# Fitting a Helical Minibinder to a Response Regulator Domain

The starting design is a 76-residue minibinder that lays two helices against its target, a response regulatory domain-containing protein from an Omnitrophica bacterium.

Target sequence: MPYIILLMEDDDVLRRYLAKLLRGDGFEVIEAPTIKTAVESVQEQKIDIVVADLKMPDDTAIGFMNKISDLRLHIPVIIMTAYGDWETYLEALDLGVCAYLNKPIEYSDLKEKIKIGLLKNKH

Starting binder: LPPAALVELYTQGFDAYMRAIAQAEAERDVKKMERILGGFKRLYRYADALPAAAPLARQIKAEIKRVKGSIKRNRN

All structures and outcomes here, including any statement about binding, come from computation rather than measurement. Below, residues numbered above 76 belong to the target and the rest to the binder.

On the binder's first helix, Leu9 nestles among Tyr89, Leu93, Val97 and Ala99, while Glu8 forms a salt bridge with Lys113. Tyr17, Ala20 and the second helix's Ile36 gather around Trp86. That second helix also reaches two target acids, pairing Arg35 with Glu87 and both Arg42 and Tyr46 with Asp94.

Each candidate is built from, and compared with, the incumbent, the best design so far.

## The N-terminus and the helical face

Problem: What does Leu1Val/Ile36Leu do?

Solution: It is predicted to be harmless, ranking about level, and the incumbent stays. In the N-terminal loop, Val1 gives up leucine's contact with Cys98 and only grazes Lys120. Leu36 rests on Trp86 as isoleucine did, a conservative hydrophobic exchange.

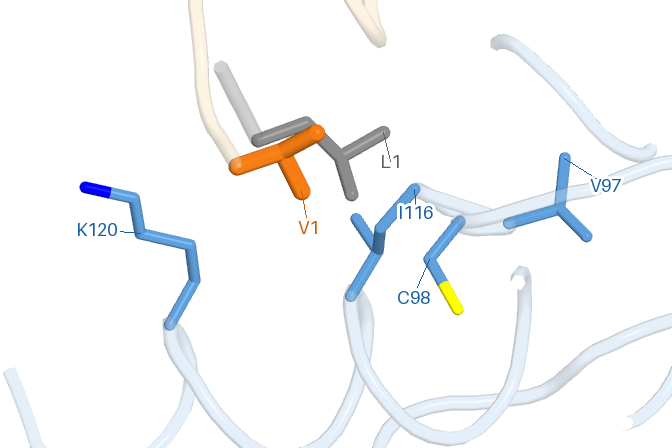
Leu1Val near Cys98 and Lys120, with the old side chain gray, the new one orange and target residues blue. Here and below, any dashes link polar atoms that lie close in one sampled model; the discussion ignores those that don't recur across predictions.

Problem: How does Leu9Trp/Tyr46Met fare?

Solution: It ranks far worse, with no reliable placement on the target. Tryptophan may be too bulky for Leu9's niche, and methionine lacks the hydroxyl that Tyr46 offers Asp94. Either could be responsible.

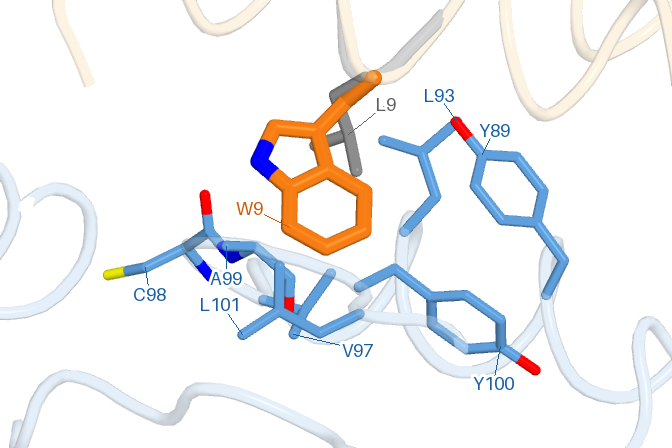
Leu9Trp, overlaid on the earlier design's pose, among Tyr89, Leu93, Val97 and Ala99.

Problem: What about Gln12Arg/Tyr46His?

Solution: The pair is predicted to be very harmful, and its docking is uncertain. Gln12 hydrogen-bonds to the backbone of Tyr100, a target strand residue, and arginine brings extra length and positive charge there. Histidine, shorter than tyrosine, may fall short of Asp94.

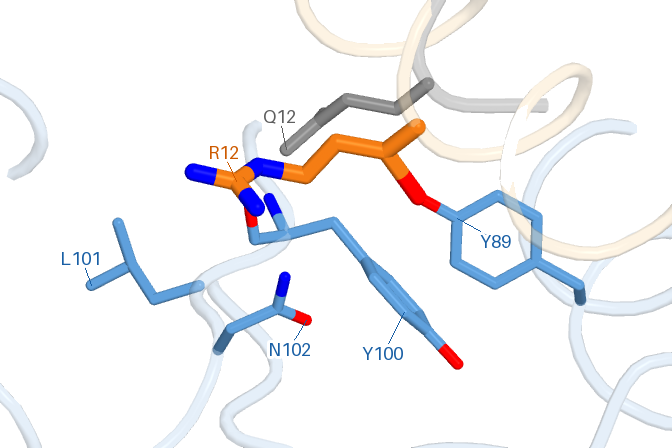
Gln12Arg beside Tyr89, Tyr100 and Asn102.

Problem: What follows from Leu1Glu/Tyr17Arg?

Solution: This candidate ranks far worse and finds no dependable pose. Charges replace the groups that lay against Cys98 and against Trp86 and Leu90, plausibly a poor match for those largely nonpolar surfaces.

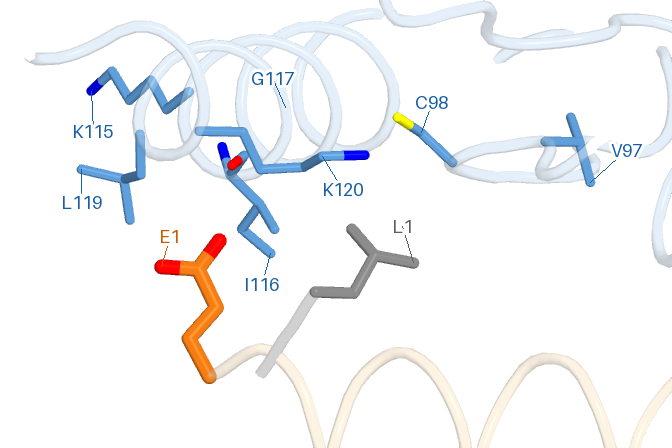
Leu1Glu, overlaid on the earlier design's pose, near Cys98, Ile116 and Lys120.

## Around Trp86 and Tyr89

Problem: How does Tyr10Leu/Ala16Tyr compare?

Solution: It ranks worse, and its position on the target is unresolved. Leucine removes the ring that leaned on Leu93, while tyrosine adds a large one where Ala16 only brushed Trp86. Their effects cannot be separated.

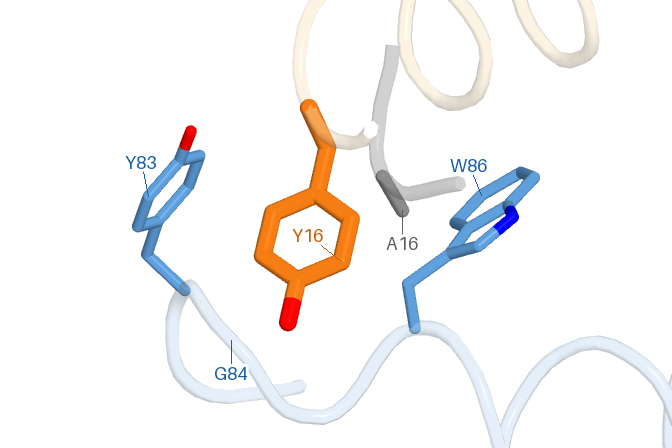
Ala16Tyr near Tyr83, Gly84 and Trp86.

Problem: What does Leu1Ser/Ala16Ile bring?

Solution: It is predicted to be very helpful and becomes the incumbent. Ile16 packs against Asp85, Trp86 and Tyr89, apparently filling space that alanine left empty. Ser1 leaves Cys98 and skims Ile116, while Ala5 gains packing on Ile116 and Arg35 on Trp86. Ile16 offers the clearer explanation, though neither substitution is tested alone.

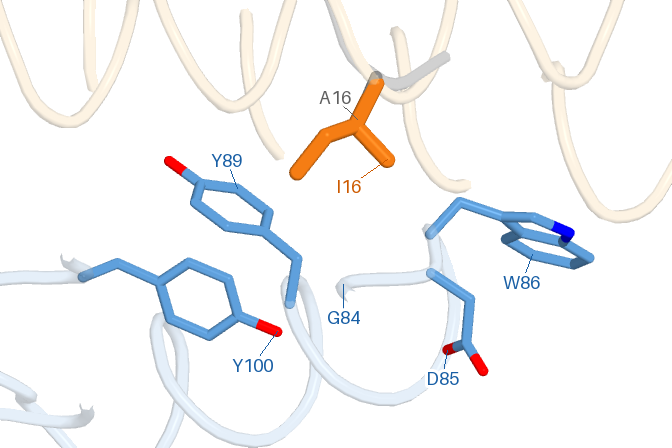
Ala16Ile among Asp85, Trp86, Tyr89 and Tyr100.

Problem: What happens with Leu9Val?

Solution: The candidate ranks worse. Val9 keeps the backbone hydrogen bond to Tyr89 but loses leucine's packing on Tyr89, Leu93, Val97 and Ala99. Ala5 also parts from Ile116, and Ile16 from Tyr89. Valine, one carbon smaller, seems too short for this niche.

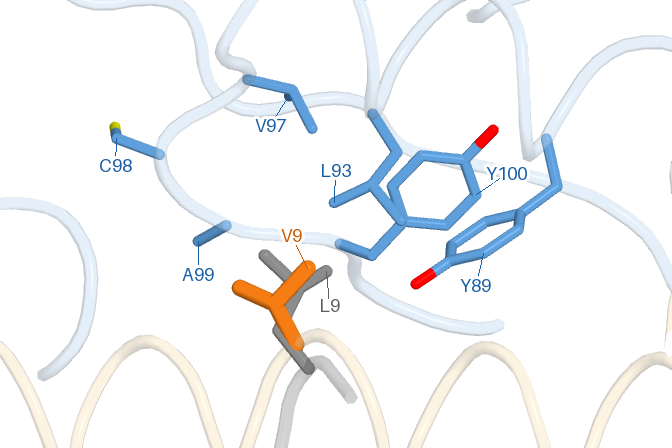
Leu9Val facing Tyr89, Leu93, Val97 and Ala99.

Problem: Where does Ala20Leu/Arg35Asn land?

Solution: It ranks far worse. Both new side chains still touch Trp86, but neutral Asn35 cannot keep arginine's salt bridge with Glu87. That loss may matter, as may leucine's added bulk beside the tryptophan.

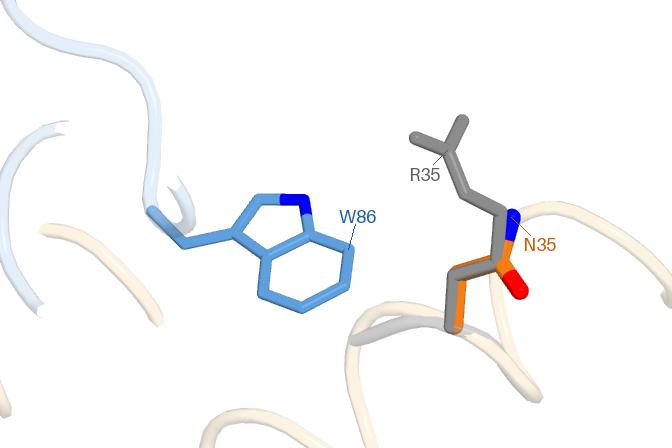
Arg35Asn by Trp86, with the old binder overlaid on the new pose.

Problem: What is the effect of Gly13Ala/Leu43Tyr?

Solution: It is predicted to be very harmful, leaving no trustworthy pose. Gly13 lies just off Tyr89, and Leu43 just off Tyr89 and Leu93. Both positions grow, so crowding is a reasonable guess.

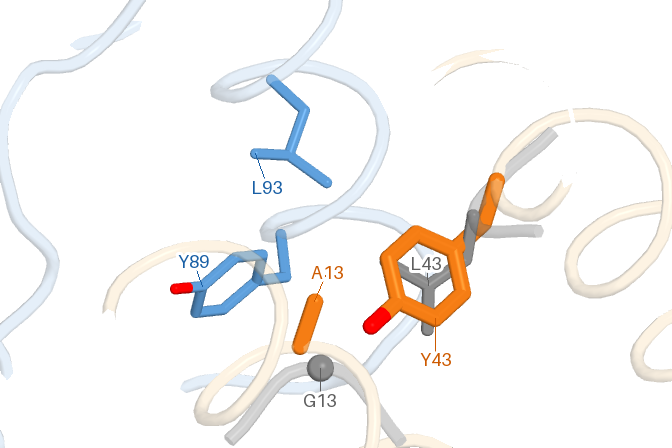
Gly13Ala and Leu43Tyr near Tyr89 and Leu93.

Problem: And Glu8Trp/Gly13Ser?

Solution: This pair ranks far worse, without a settled binding mode. Tryptophan cannot form Glu8's salt bridge with Lys113, and serine adds a side chain close to Tyr89. Position 13 may have little room, although it never changes alone.

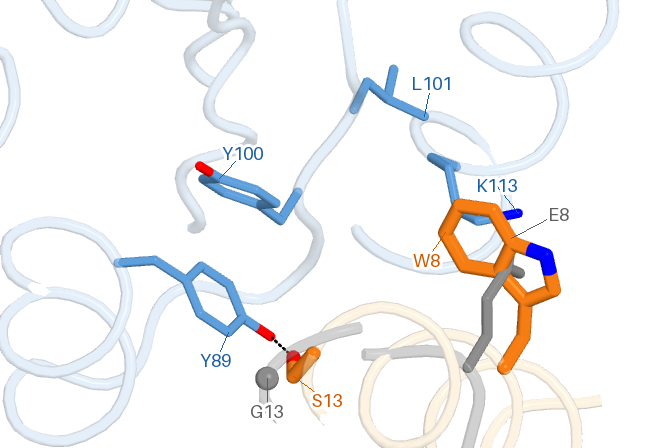
Glu8Trp and Gly13Ser with Tyr89, Tyr100 and Lys113.

## The strand edge and the neighboring helix

Problem: What does Gln12Glu change?

Solution: It is predicted to be helpful and takes over as incumbent. The hydrogen bond moves from Tyr100's backbone to Asn102, and the binder's Lys32 gains contact with Trp86. Glutamate keeps glutamine's reach, and its carboxylate is a good hydrogen-bond acceptor, which may suit Asn102.

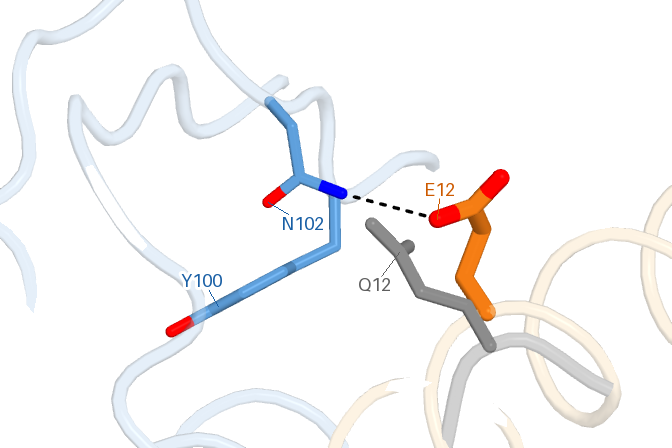
Gln12Glu beside Tyr100 and Asn102.

Problem: How does Tyr17Leu/Leu43Val do?

Solution: It ranks better and is the new incumbent. Tyr17 had packed on Trp86, Tyr89 and Leu90 and hydrogen-bonded to Trp86's backbone; Leu17 keeps only the Trp86 packing. Val43 trades leucine's packing on Tyr89 for glancing contact with Tyr89 and Leu90, and Lys32 leaves Trp86. These thinner contacts do not explain the gain.

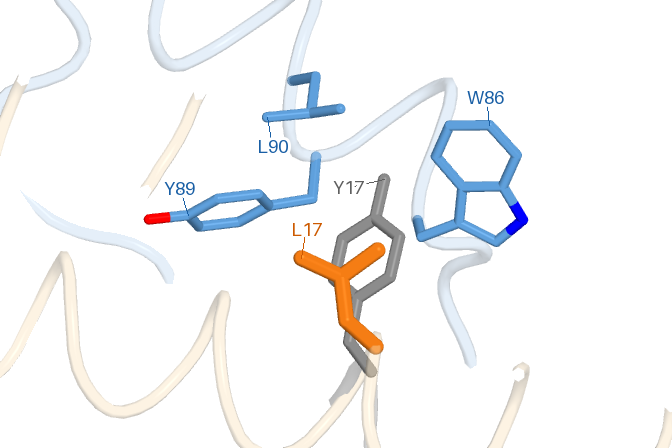
Tyr17Leu near Trp86, Tyr89 and Leu90.

Problem: What comes of Tyr10Arg/Glu12Asp?

Solution: The combination is predicted to be very harmful. Arg10 merely brushes Tyr89 and Leu93, where tyrosine sat firmly on Leu93. Asp12 keeps the charge but loses the Asn102 bond and only skims Tyr100, suggesting that reach matters. Ile16 also loses a contact with Tyr100.

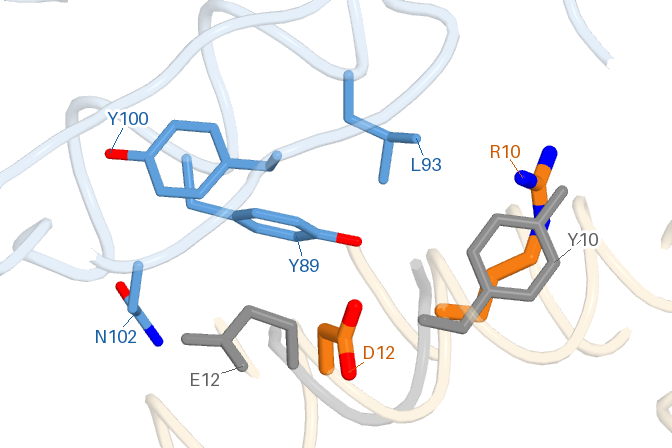
Tyr10Arg and Glu12Asp with Tyr89, Leu93, Tyr100 and Asn102.

Problem: What does Tyr10Asn do alone?

Solution: It ranks far worse. Small, polar asparagine scarcely reaches Tyr89 and Leu93, and Ala5 comes away from Ile116. This single substitution shows that position 10 matters, probably because a broad aromatic ring covers Leu93 well.

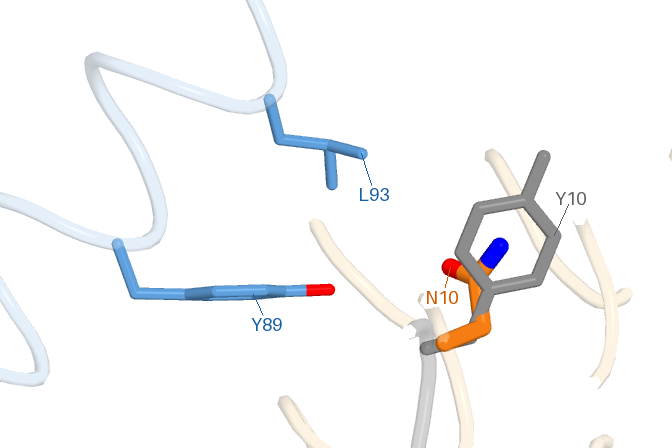
Tyr10Asn near Tyr89 and Leu93.

## Leu90, Asp94 and the surrounding surface

Problem: How does Glu8Trp/Arg42Tyr perform?

Solution: It ranks worse. Trp8 escapes glutamate's like-charge approach to Asp109 but swaps the Lys113 salt bridge for simple packing. Tyr42 still rests on Leu90, with a hydrogen bond replacing the salt bridge to Asp94. Neutral contacts may not repay the lost charge pairing.

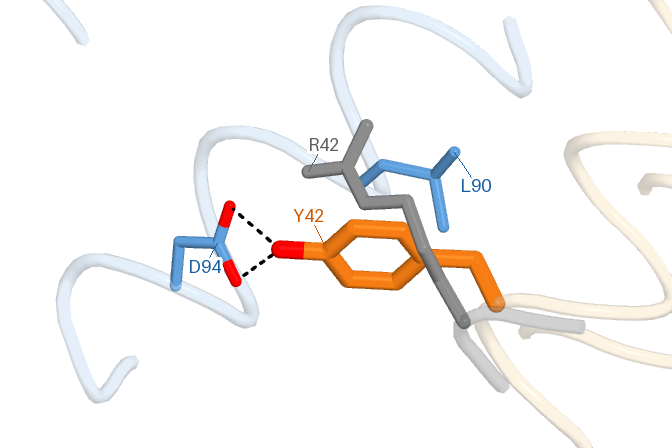
Arg42Tyr beside Leu90 and Asp94.

Problem: What about Leu17Gln/Tyr46His?

Solution: These substitutions are predicted to be very harmful. Gln17 still touches Trp86, but puts a polar amide against its ring. His46 stays on Leu93 and loses the hydrogen bond to Asp94. Either could contribute.

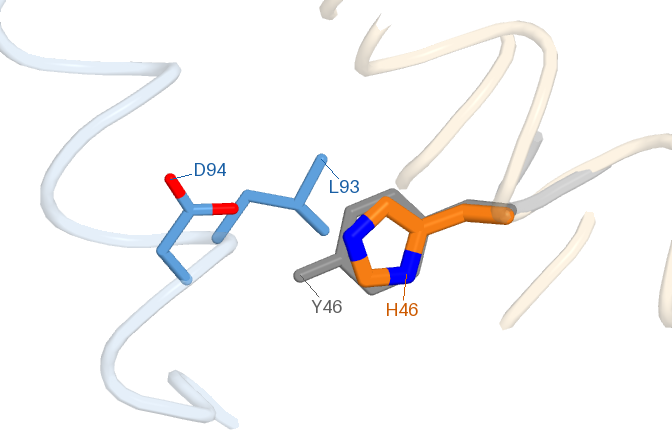
Tyr46His beside Leu93 and Asp94.

Problem: Where does Leu17Tyr/Arg42Ile rank?

Solution: It is predicted to be harmless, and the incumbent stays. Tyr17 packs on Trp86 as leucine did. Ile42 loses steady contact with Leu90 and Asp94, Tyr46 loses its Asp94 bond, and Arg35 leaves Trp86. Possibly in compensation, Phe40 and Val43 gain packing on Trp86, and Ile36 a backbone hydrogen bond to it.

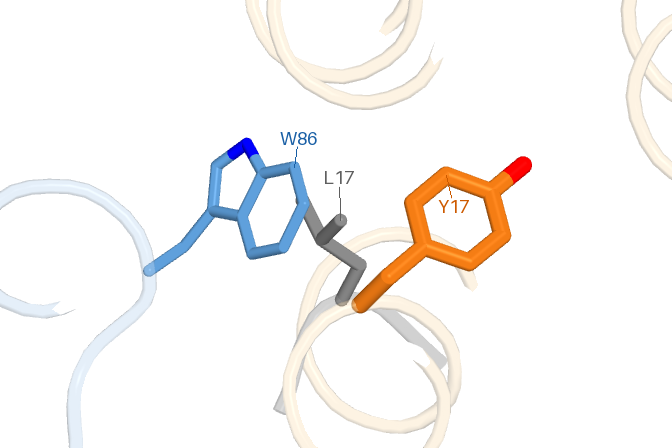
Leu17Tyr against Trp86.

Problem: What does Leu9Val/Arg42Ile do?

Solution: It ranks far worse. Val9 keeps its packing and backbone bond with Tyr89 but lets go of Leu93, Val97 and Ala99. Ile42 touches Leu90, yet neither it nor Tyr46 bonds to Asp94. Valine was already unfavorable alone, making it a likely contributor.

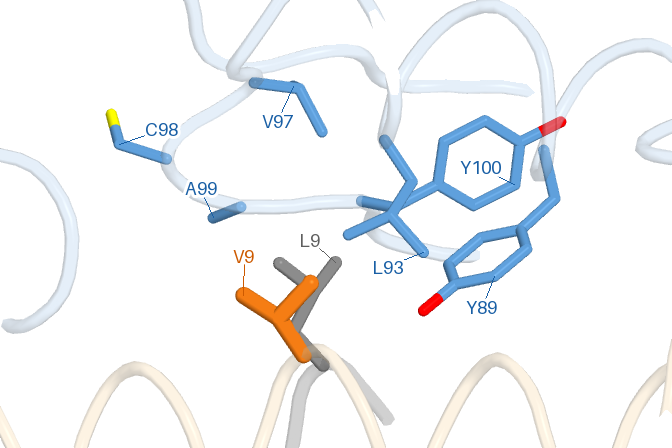
Leu9Val among Tyr89, Leu93, Val97 and Ala99.

Problem: How does Tyr10Arg/Glu12Lys fare?

Solution: It is predicted to be very harmful. Arg10 again makes only faint contact with Tyr89 and Leu93. Lys12 abandons Asn102 to lie on Tyr89 and bond to Tyr100's backbone, while Val43 gains Leu90 and Ile16 loses Tyr100. Losing Tyr10 may be enough to explain the drop, so lysine's share is unclear.

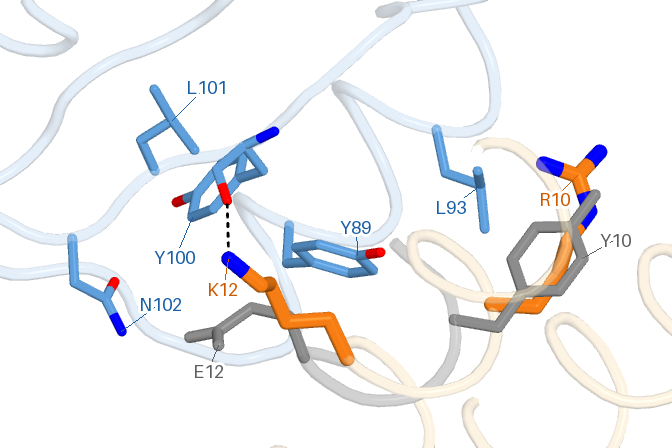
Tyr10Arg and Glu12Lys with Tyr89, Leu93, Tyr100 and Asn102.

## What this target wants

The best design carries Leu1Ser/Gln12Glu/Ala16Ile/Tyr17Leu/Leu43Val. It ranks far better than the start, and its interface is confidently predicted.

Final binder: SPPAALVELYTEGFDILMRAIAQAEAERDVKKMERILGGFKRVYRYADALPAAAPLARQIKAEIKRVKGSIKRNRN

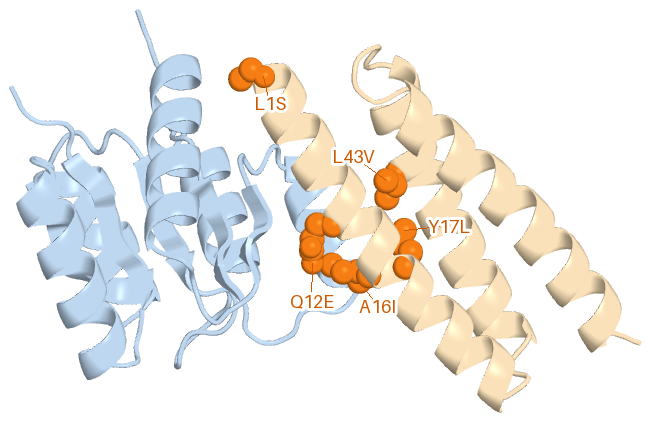
The whole final complex, target pale blue and binder pale orange, with side chains that differ from the start as orange spheres.

The predictions favor close hydrophobic cover of the target helix bearing Trp86, Tyr89 and Leu93. That means leucine at binder position 9, tyrosine at 10, and isoleucine at 16, which ends up against Trp86, Tyr89 and Tyr100. Leucine or tyrosine serves at 17, and position 1 needs no large hydrophobic group.

Around that core, they favor polar side chains with enough reach: Glu12 for Asn102, Glu8 for Lys113, and Tyr46 and Arg42 for Asp94. The Asp94 bonds appear dispensable in one candidate that gains contacts around Trp86.

The clearest things to avoid are shortening Leu9 and replacing Tyr10 with a small polar residue. Paired substitutions also argue, less firmly, against tryptophan at 8 or 9, any side chain at Gly13, a shorter or positive residue at 12, glutamine or arginine at 17, replacing Tyr46, and enlarging Ala20 while giving up Arg35.